Biochemist: The target is a polymerase beta nucleotidyltransferase domain-containing protein from the PVC group.

Target sequence: MSVNLDKLPQAVEALVRLGARRVILFGSAAECPEKANDIDLAVEGIPDSRILDADVELMKILECPFDLVSRDMSPRFYDIVRDYGRVLHG

Starting nanobody, numbered sequentially: QVQLQESGGGLVQAGGSLKLSCTASGLTSSITSMGWFRQIARKKREFVASINTIDGSTNYLDSVKGRFIISRDDAKNTLYLQMNSLKPEDTAVYYCAAVSREKTDDGWRSRMYWGQGTQVTVSS

Folding the sequences together gives this model.
Amino acid sequence: MSVNLDKLPQAVEALVRLGARRVILFGSAAECPEKANDIDLAVEGIPDSRILDADVELMKILECPFDLVSRDMSPRFYDIVRDYGRVLHG
Amino acid sequence: QVQLQESGGGLVQAGGSLKLSCTASGLTSSITSMGWFRQIARKKREFVASINTIDGSTNYLDSVKGRFIISRDDAKNTLYLQMNSLKPEDTAVYYCAAVSREKTDDGWRSRMYWGQGTQVTVSS
Repeated sequence: MSVNLDKLPQAVEALVRLGARRVILFGSAAECPEKANDIDLAVEGIPDSRILDADVELMKILECPFDLVSRDMSPRFYDIVRDYGRVLHG
Repeated sequence: QVQLQESGGGLVQAGGSLKLSCTASGLTSSITSMGWFRQIARKKREFVASINTIDGSTNYLDSVKGRFIISRDDAKNTLYLQMNSLKPEDTAVYYCAAVSREKTDDGWRSRMYWGQGTQVTVSS
């Protein structure tokens, strides 16, 4: 099932409200949106204590499968994604 | 790593009730939230209800608030949706979803899983 990126601005706004200073789209949705099956996001700035709130917001807003990676929780992977991904905010 | 299986769908008259179930298996201890979505024919899936498995807080789509009740039985790893006062507009395939916090090589990430769906048909 392909994803619809129309909700992505709303998702970014929710992440920013939770403290995100940077939001990066990566994976197939960034490279080939018409064939993507999920939305992969990486964030910087959301405190660990609020990541669960971010999960709930993304679940409600995106209405499709997603992965969420935090710089604080996965710093090496975040650094790799920063090099390849599409910056949506920050 | 998480499998979800819905049941309880069927045909019901307007004004009637159904209770949907979703059983989670696999790495269920890492699930942090669960929810229900529905897909009305030829439309995008839409959010219906969610529950935070840590603190029990719930959220509902405005059009179902007061009619639908989400709940969870932790011992059975089962999510429920009690659907009351059903309307023909509630006809859809209902999907269970879960968000899991999972270990990676150098940390953690959140990943969302989906069930296969169960059909609910509300006749007038």

Structural biologist: All structures and binding effects here come from computation, and none should be taken as an experimental result.

Biochemist: The first trial changes CDR3: D to R at position 106, S to F at 110 and R to T at 111. What happens?

Structural biologist: Predicted binding is sharply reduced, with no reliable pose. In the starting design, binder D106 and R111 form salt bridges with target R76 and D67, while binder S110 hydrogen-bonds to target D55. The replacements cannot reproduce that chemistry, though their individual costs are unknown.

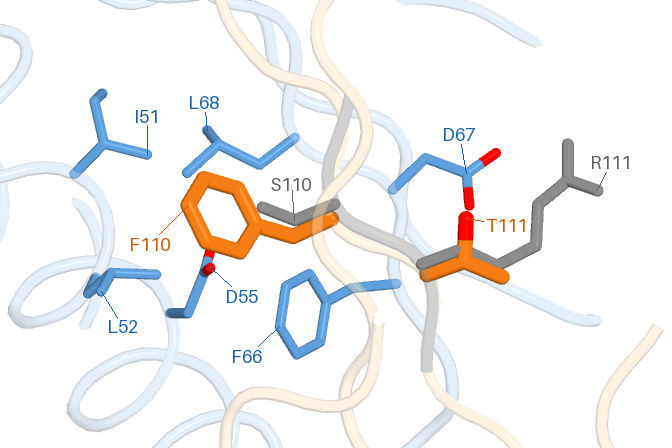
S110F and R111T on the earlier pose near target D55 and D67, with old side chains gray, new ones orange and target residues blue. Here and below, any dashes link polar atoms that lie close in one sampled model; the discussion ignores those that don't recur across predictions.

Biochemist: What about V to Q at position 99, D to G at 106 and R to K at 109?

Structural biologist: These are predicted to destabilize the complex severely, leaving its arrangement uncertain. Binder V99 rests against target D55, M59 and F66, a largely hydrophobic spot that may suit glutamine poorly. Glycine gives up the salt bridge at 106, while binder R109 has little contact to lose.

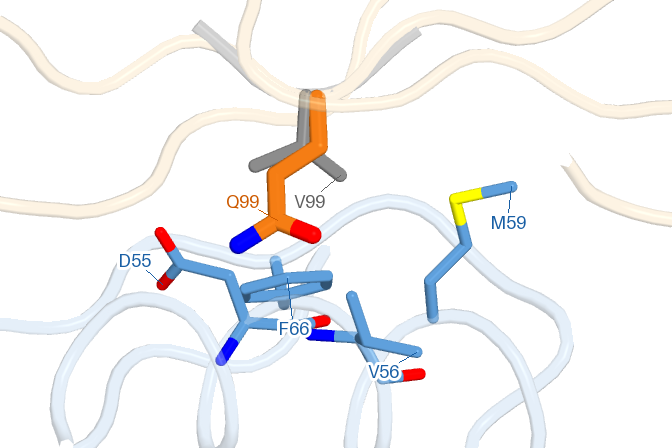
V99Q on the earlier pose, beside target D55, M59 and F66.

Biochemist: And R to S at position 101 with D to I at 106?

Structural biologist: Predicted binding is improved, and this becomes the incumbent. Binder 101 trades packing on target I51 for a hydrogen bond to target D55. Binder I106 lies against target R71, giving up the aspartate's bonds to target R76 and F77. Binder W108 moves from target M73 and S74 to hydrogen-bond with D48 and, backbone to backbone, S70. The loop seems to find a better seat, but neither substitution can be credited alone.

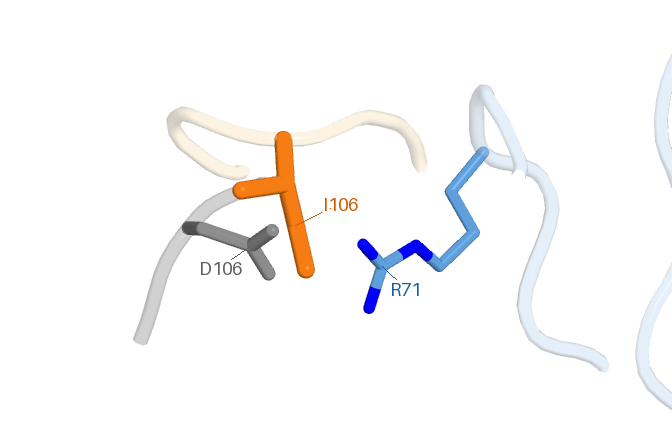
D106I beside target R71, with the old binder laid onto the new pose.

Biochemist: In CDR2, what does I to Y at position 54 do?

Structural biologist: It is predicted to stabilize the complex and is carried forward. Both side chains touch target L52, on a helix, and the ring may cover that leucine better. Binder F47, in the framework, also gains packing against target E63.

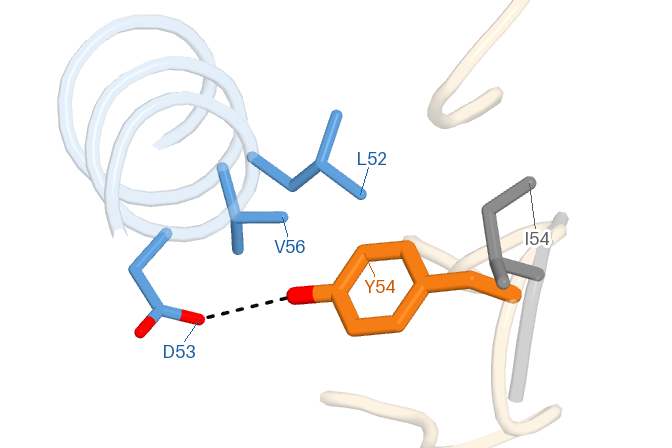
I54Y beside target L52, D53 and V56.

Biochemist: Suppose that becomes Y to D at position 54?

Structural biologist: Predicted binding is greatly reduced, and no dependable pose emerges. Aspartate offers target L52 little nonpolar surface and would bring negative charge near target D53, either of which could explain the loss.

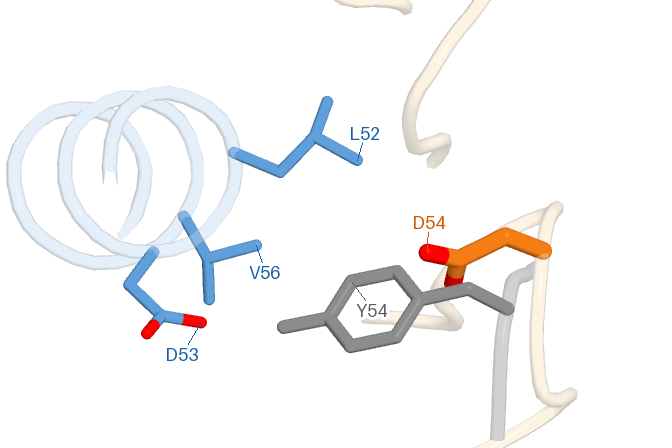
Y54D beside target L52, D53 and V56.

Biochemist: How about Y to I at position 54 with W to R at 108?

Structural biologist: The pair is predicted to destabilize the complex strongly. Binder I54 still touches target L52, but this undoes the previous gain. Binder R108 leaves tryptophan's site at target D48, I51 and S70 for M73 and S74. Binder I106 picks up target F77, while framework contacts with target M1, N4 and E63 disappear.

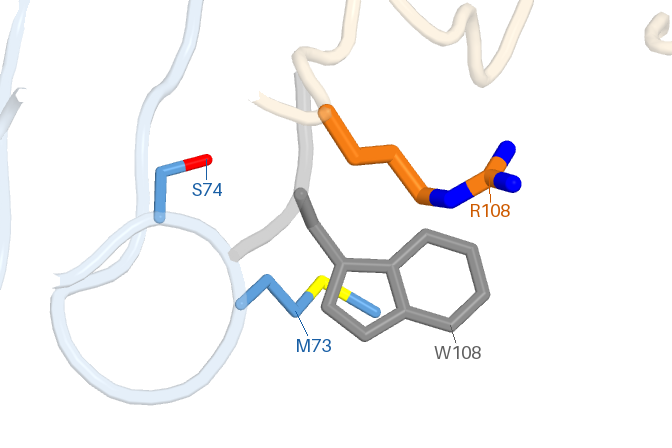
W108R near target M73 and S74, with the old binder laid onto the new pose.

Biochemist: What comes of R to Q at position 111 alone?

Structural biologist: Predicted binding is heavily reduced, without a trustworthy pose. In the incumbent, binder R111 only grazes target F66 and D67, so its contacts don't explain this. Its charge may still help near that aspartate.

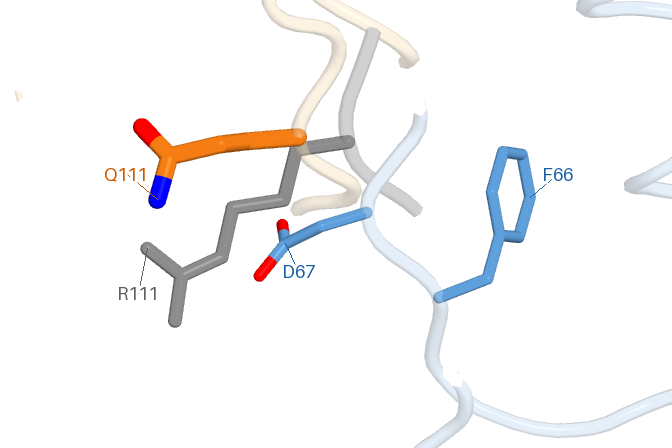
R111Q beside target F66 and D67.

Biochemist: Now take Y to H at position 54, N to E at 59 and M to W at 112.

Structural biologist: Together they are predicted to stabilize the complex, giving a new incumbent. In CDR2, binder H54 keeps a ring on target L52, and binder E59 adds a salt bridge to target K60, which asparagine merely touched. In CDR3, W112 retains methionine's packing on target M59, P65 and F66 and adds C64, though the backbone hydrogen bond to F66 goes.

Elsewhere, binder T32 gains contact with target D55, and binder S33 and N52 with target V56, while some framework contacts with target N4 and E63 are lost. Charge pairing and broader hydrophobic coverage are both plausible contributors, but neither is isolated.

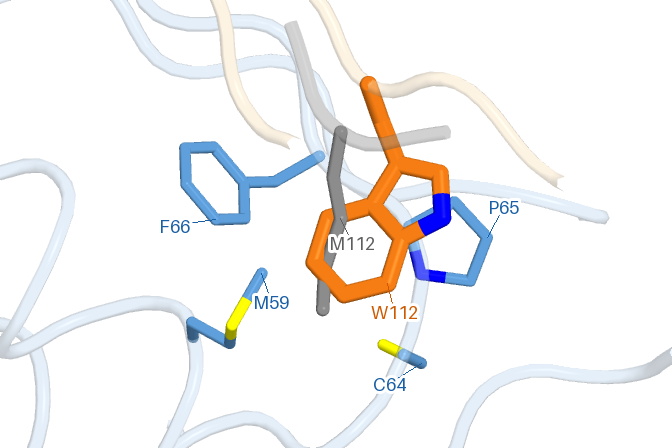
M112W against target M59, C64, P65 and F66.

Biochemist: What follows from N to D at position 52 and V to I at 99?

Structural biologist: Predicted binding is much reduced, and the nanobody cannot be placed reliably. Both look conservative, but aspartate puts a charge where binder N52 meets target V56, and isoleucine could crowd valine's place against target D55 and F66. Either might be responsible.

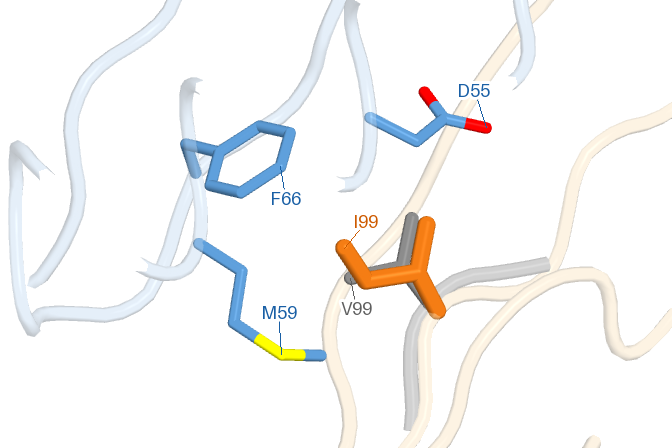
V99I beside target D55, M59 and F66.

Biochemist: And V to A at position 99, by itself?

Structural biologist: That is predicted to destabilize the complex badly, with no credible pose. Alanine probably leaves a gap against target D55 and F66. The position seems to need a close fit, although the larger replacements come only alongside other substitutions.

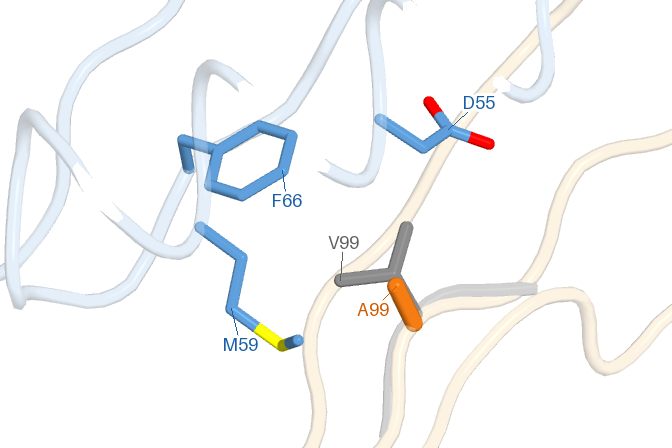
V99A beside target D55, M59 and F66.

Biochemist: Consider G to T at position 35, I to L at 106 and S to T at 110.

Structural biologist: Predicted binding is steeply reduced, and the pose is unresolved. Binder G35, in CDR1, just brushes target M59 and may have no room for a side chain. Leucine reshapes the residue facing target R71. Threonine keeps serine's hydroxyl, but its methyl could disturb the hydrogen bonds to target D55 and the L68 backbone. These possibilities cannot be separated.

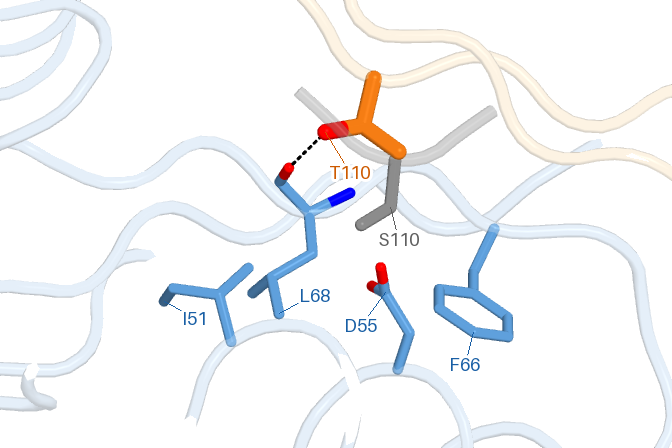
S110T near target I51, D55, F66 and L68.

Biochemist: What of M to L at position 34, R to N at 109 and S to Y at 110?

Structural biologist: They are predicted to destabilize the complex greatly, and no pose is convincing. Binder M34 hardly reaches target M59, but binder R109 now forms a salt bridge with target D67 and leans on V69. Asparagine lacks that charge, and tyrosine may be too bulky for serine's place between the target's helix and strand.

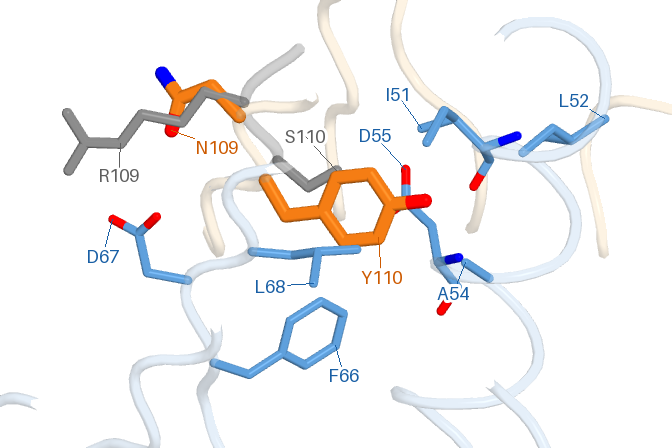
S110Y and R109N on the earlier pose, near target D55, D67 and L68.

Biochemist: How does W to R at position 108 fare on its own?

Structural biologist: Predicted binding is strongly reduced. Arginine keeps the packing on target I51 and the backbone bond with S70, but loses tryptophan's packing and hydrogen bond with target D48, despite its complementary charge. Binder I106 also shifts from target R71 to F77. The rigid indole probably helps hold the loop in place.

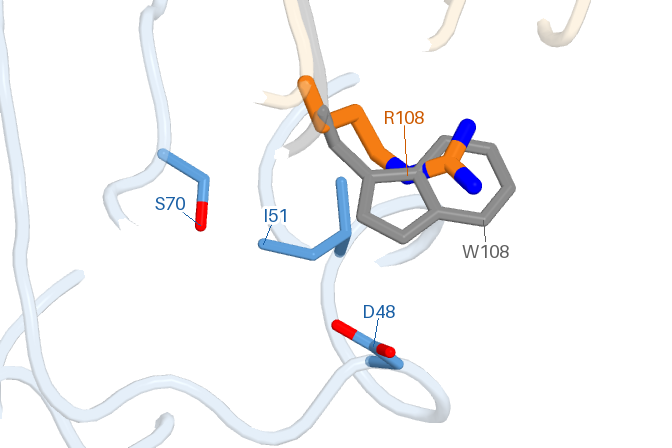
W108R beside target D48, I51 and S70.

Biochemist: And S to D at position 101, I to N at 106 and R to L at 109?

Structural biologist: This set is predicted to destabilize the complex severely, with no secure placement. Binder S101 by now only skims target I51 and D55, but aspartate would set like charges close together. Asparagine makes the contact with target R71 polar, and leucine forfeits the salt bridge to target D67. All could contribute.

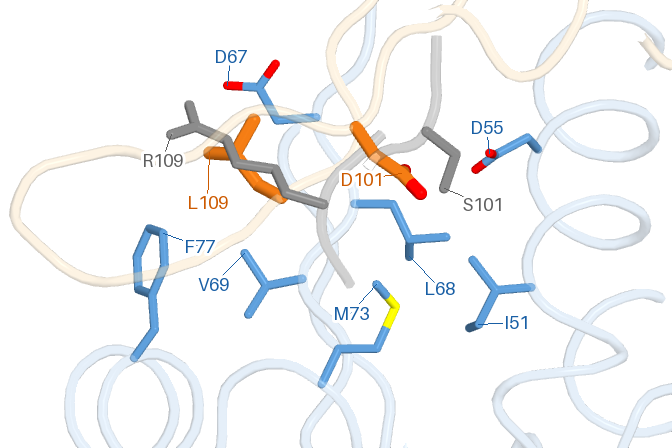
R109L and S101D near target I51, D55, D67 and V69.

Biochemist: What happens with G to I at position 107?

Structural biologist: Predicted binding is drastically reduced, and the pose is in doubt. Binder G107 makes minimal contact with target S70 and R71, so lost contacts explain little. The loop may need glycine's flexibility, or lack space for a branched side chain.

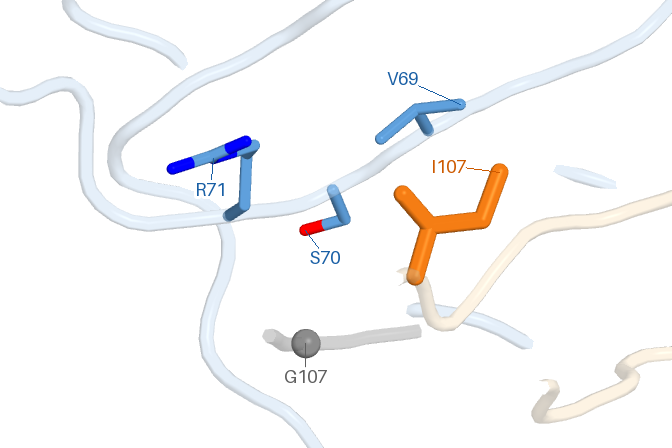
G107I on the earlier pose, near target V69, S70 and R71.

Biochemist: Take T to F at position 32, M to Y at 34 and S to M at 101.

Structural biologist: The combination is predicted to destabilize the complex strongly, leaving no reliable arrangement. Binder T32, in CDR1, touches target L52 and hydrogen-bonds to D55, a bond phenylalanine's side chain cannot make. The other positions have only marginal contacts, but all the replacements are larger, so crowding is also possible.

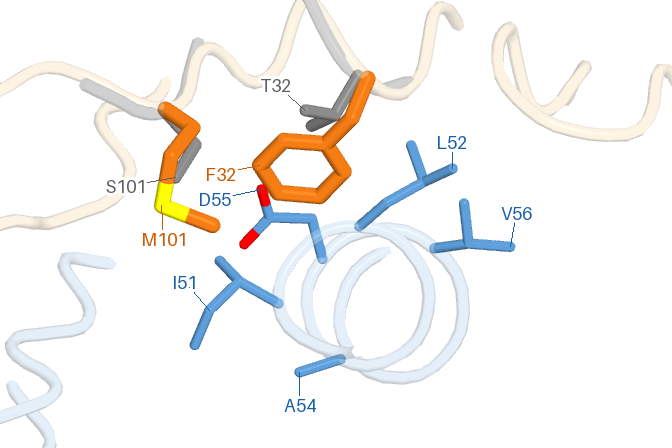
T32F and S101M on the earlier pose, near target I51, L52 and D55.

Biochemist: What about I to R at position 106 alone?

Structural biologist: Predicted binding is greatly reduced. The new arginine still lies against target R71, but brings positive charges together, and repulsion is the likely cost. Binder S33 also loses touch with target V56.

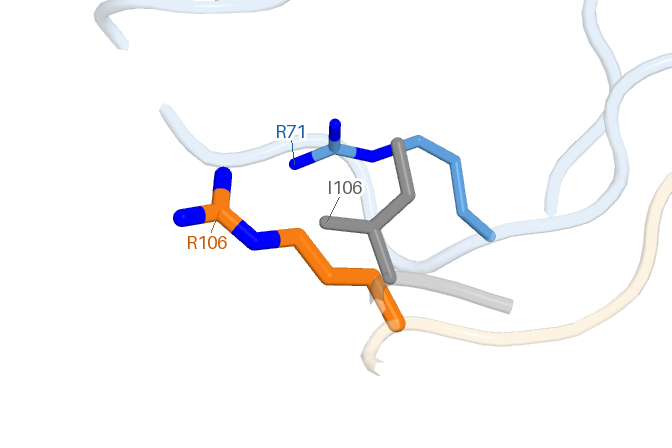
I106R beside target R71.

Biochemist: And W to Q at position 108?

Structural biologist: It is predicted to destabilize the complex severely, without a dependable pose. Glutamine can donate a hydrogen bond but lacks the flat surface tryptophan lays on target D48 and I51. As with arginine, polar groups apparently cannot replace the ring.

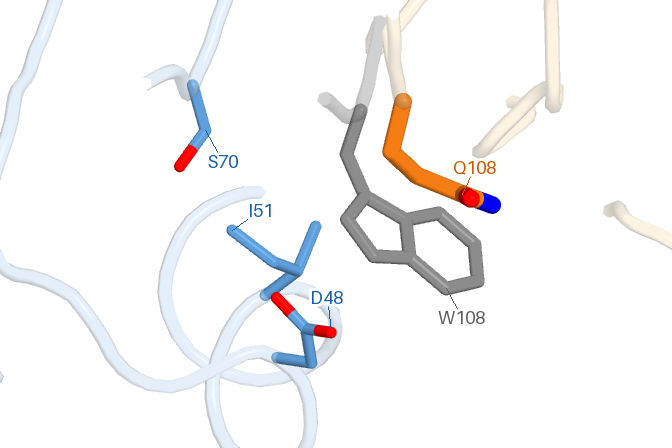
W108Q on the earlier pose, beside target D48, I51 and S70.

Biochemist: Which design is best overall?

Structural biologist: The incumbent from trial 8, carrying H54, E59, S101, I106 and W112. Its predicted binding is greatly improved over the start, and its interface is modelled with confidence.

Its sequence is: QVQLQESGGGLVQAGGSLKLSCTASGLTSSITSMGWFRQIARKKREFVASINTHDGSTEYLDSVKGRFIISRDDAKNTLYLQMNSLKPEDTAVYYCAAVSSEKTDIGWRSRWYWGQGTQVTVSS

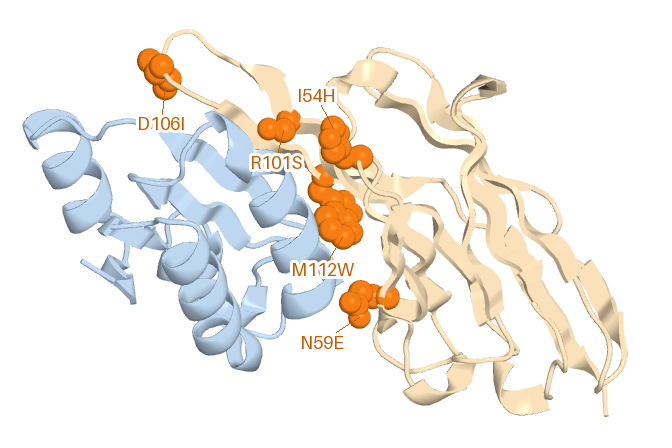
The final complex, with the target pale blue, the binder pale orange and side chains that differ from the start as orange spheres.

Biochemist: What does this target want from a binder?

Structural biologist: The predictions favor a CDR3 that pairs with the target's strand at L68 and S70 while gripping the neighboring helix. On the binder, that means tryptophan at 108, glycine at 107 and a snug valine at 99. Small hydroxyl side chains at 32 and 110 suit target D55, and arginines at 109 and 111 suit the surroundings of target D67.

They also favor a ring at binder 54 over target L52. Serine at binder 101, isoleucine at 106, glutamate at 59 facing target K60, and tryptophan at 112 over target M59 and F66 are supported only as parts of combinations.

Avoid aspartate at binder 54, arginine at 106, shrinking 99, filling out 107, glutamine at 111 and flexible polar replacements at 108. Extra bulk at 32 or 110 also looks risky, though it is never tested alone.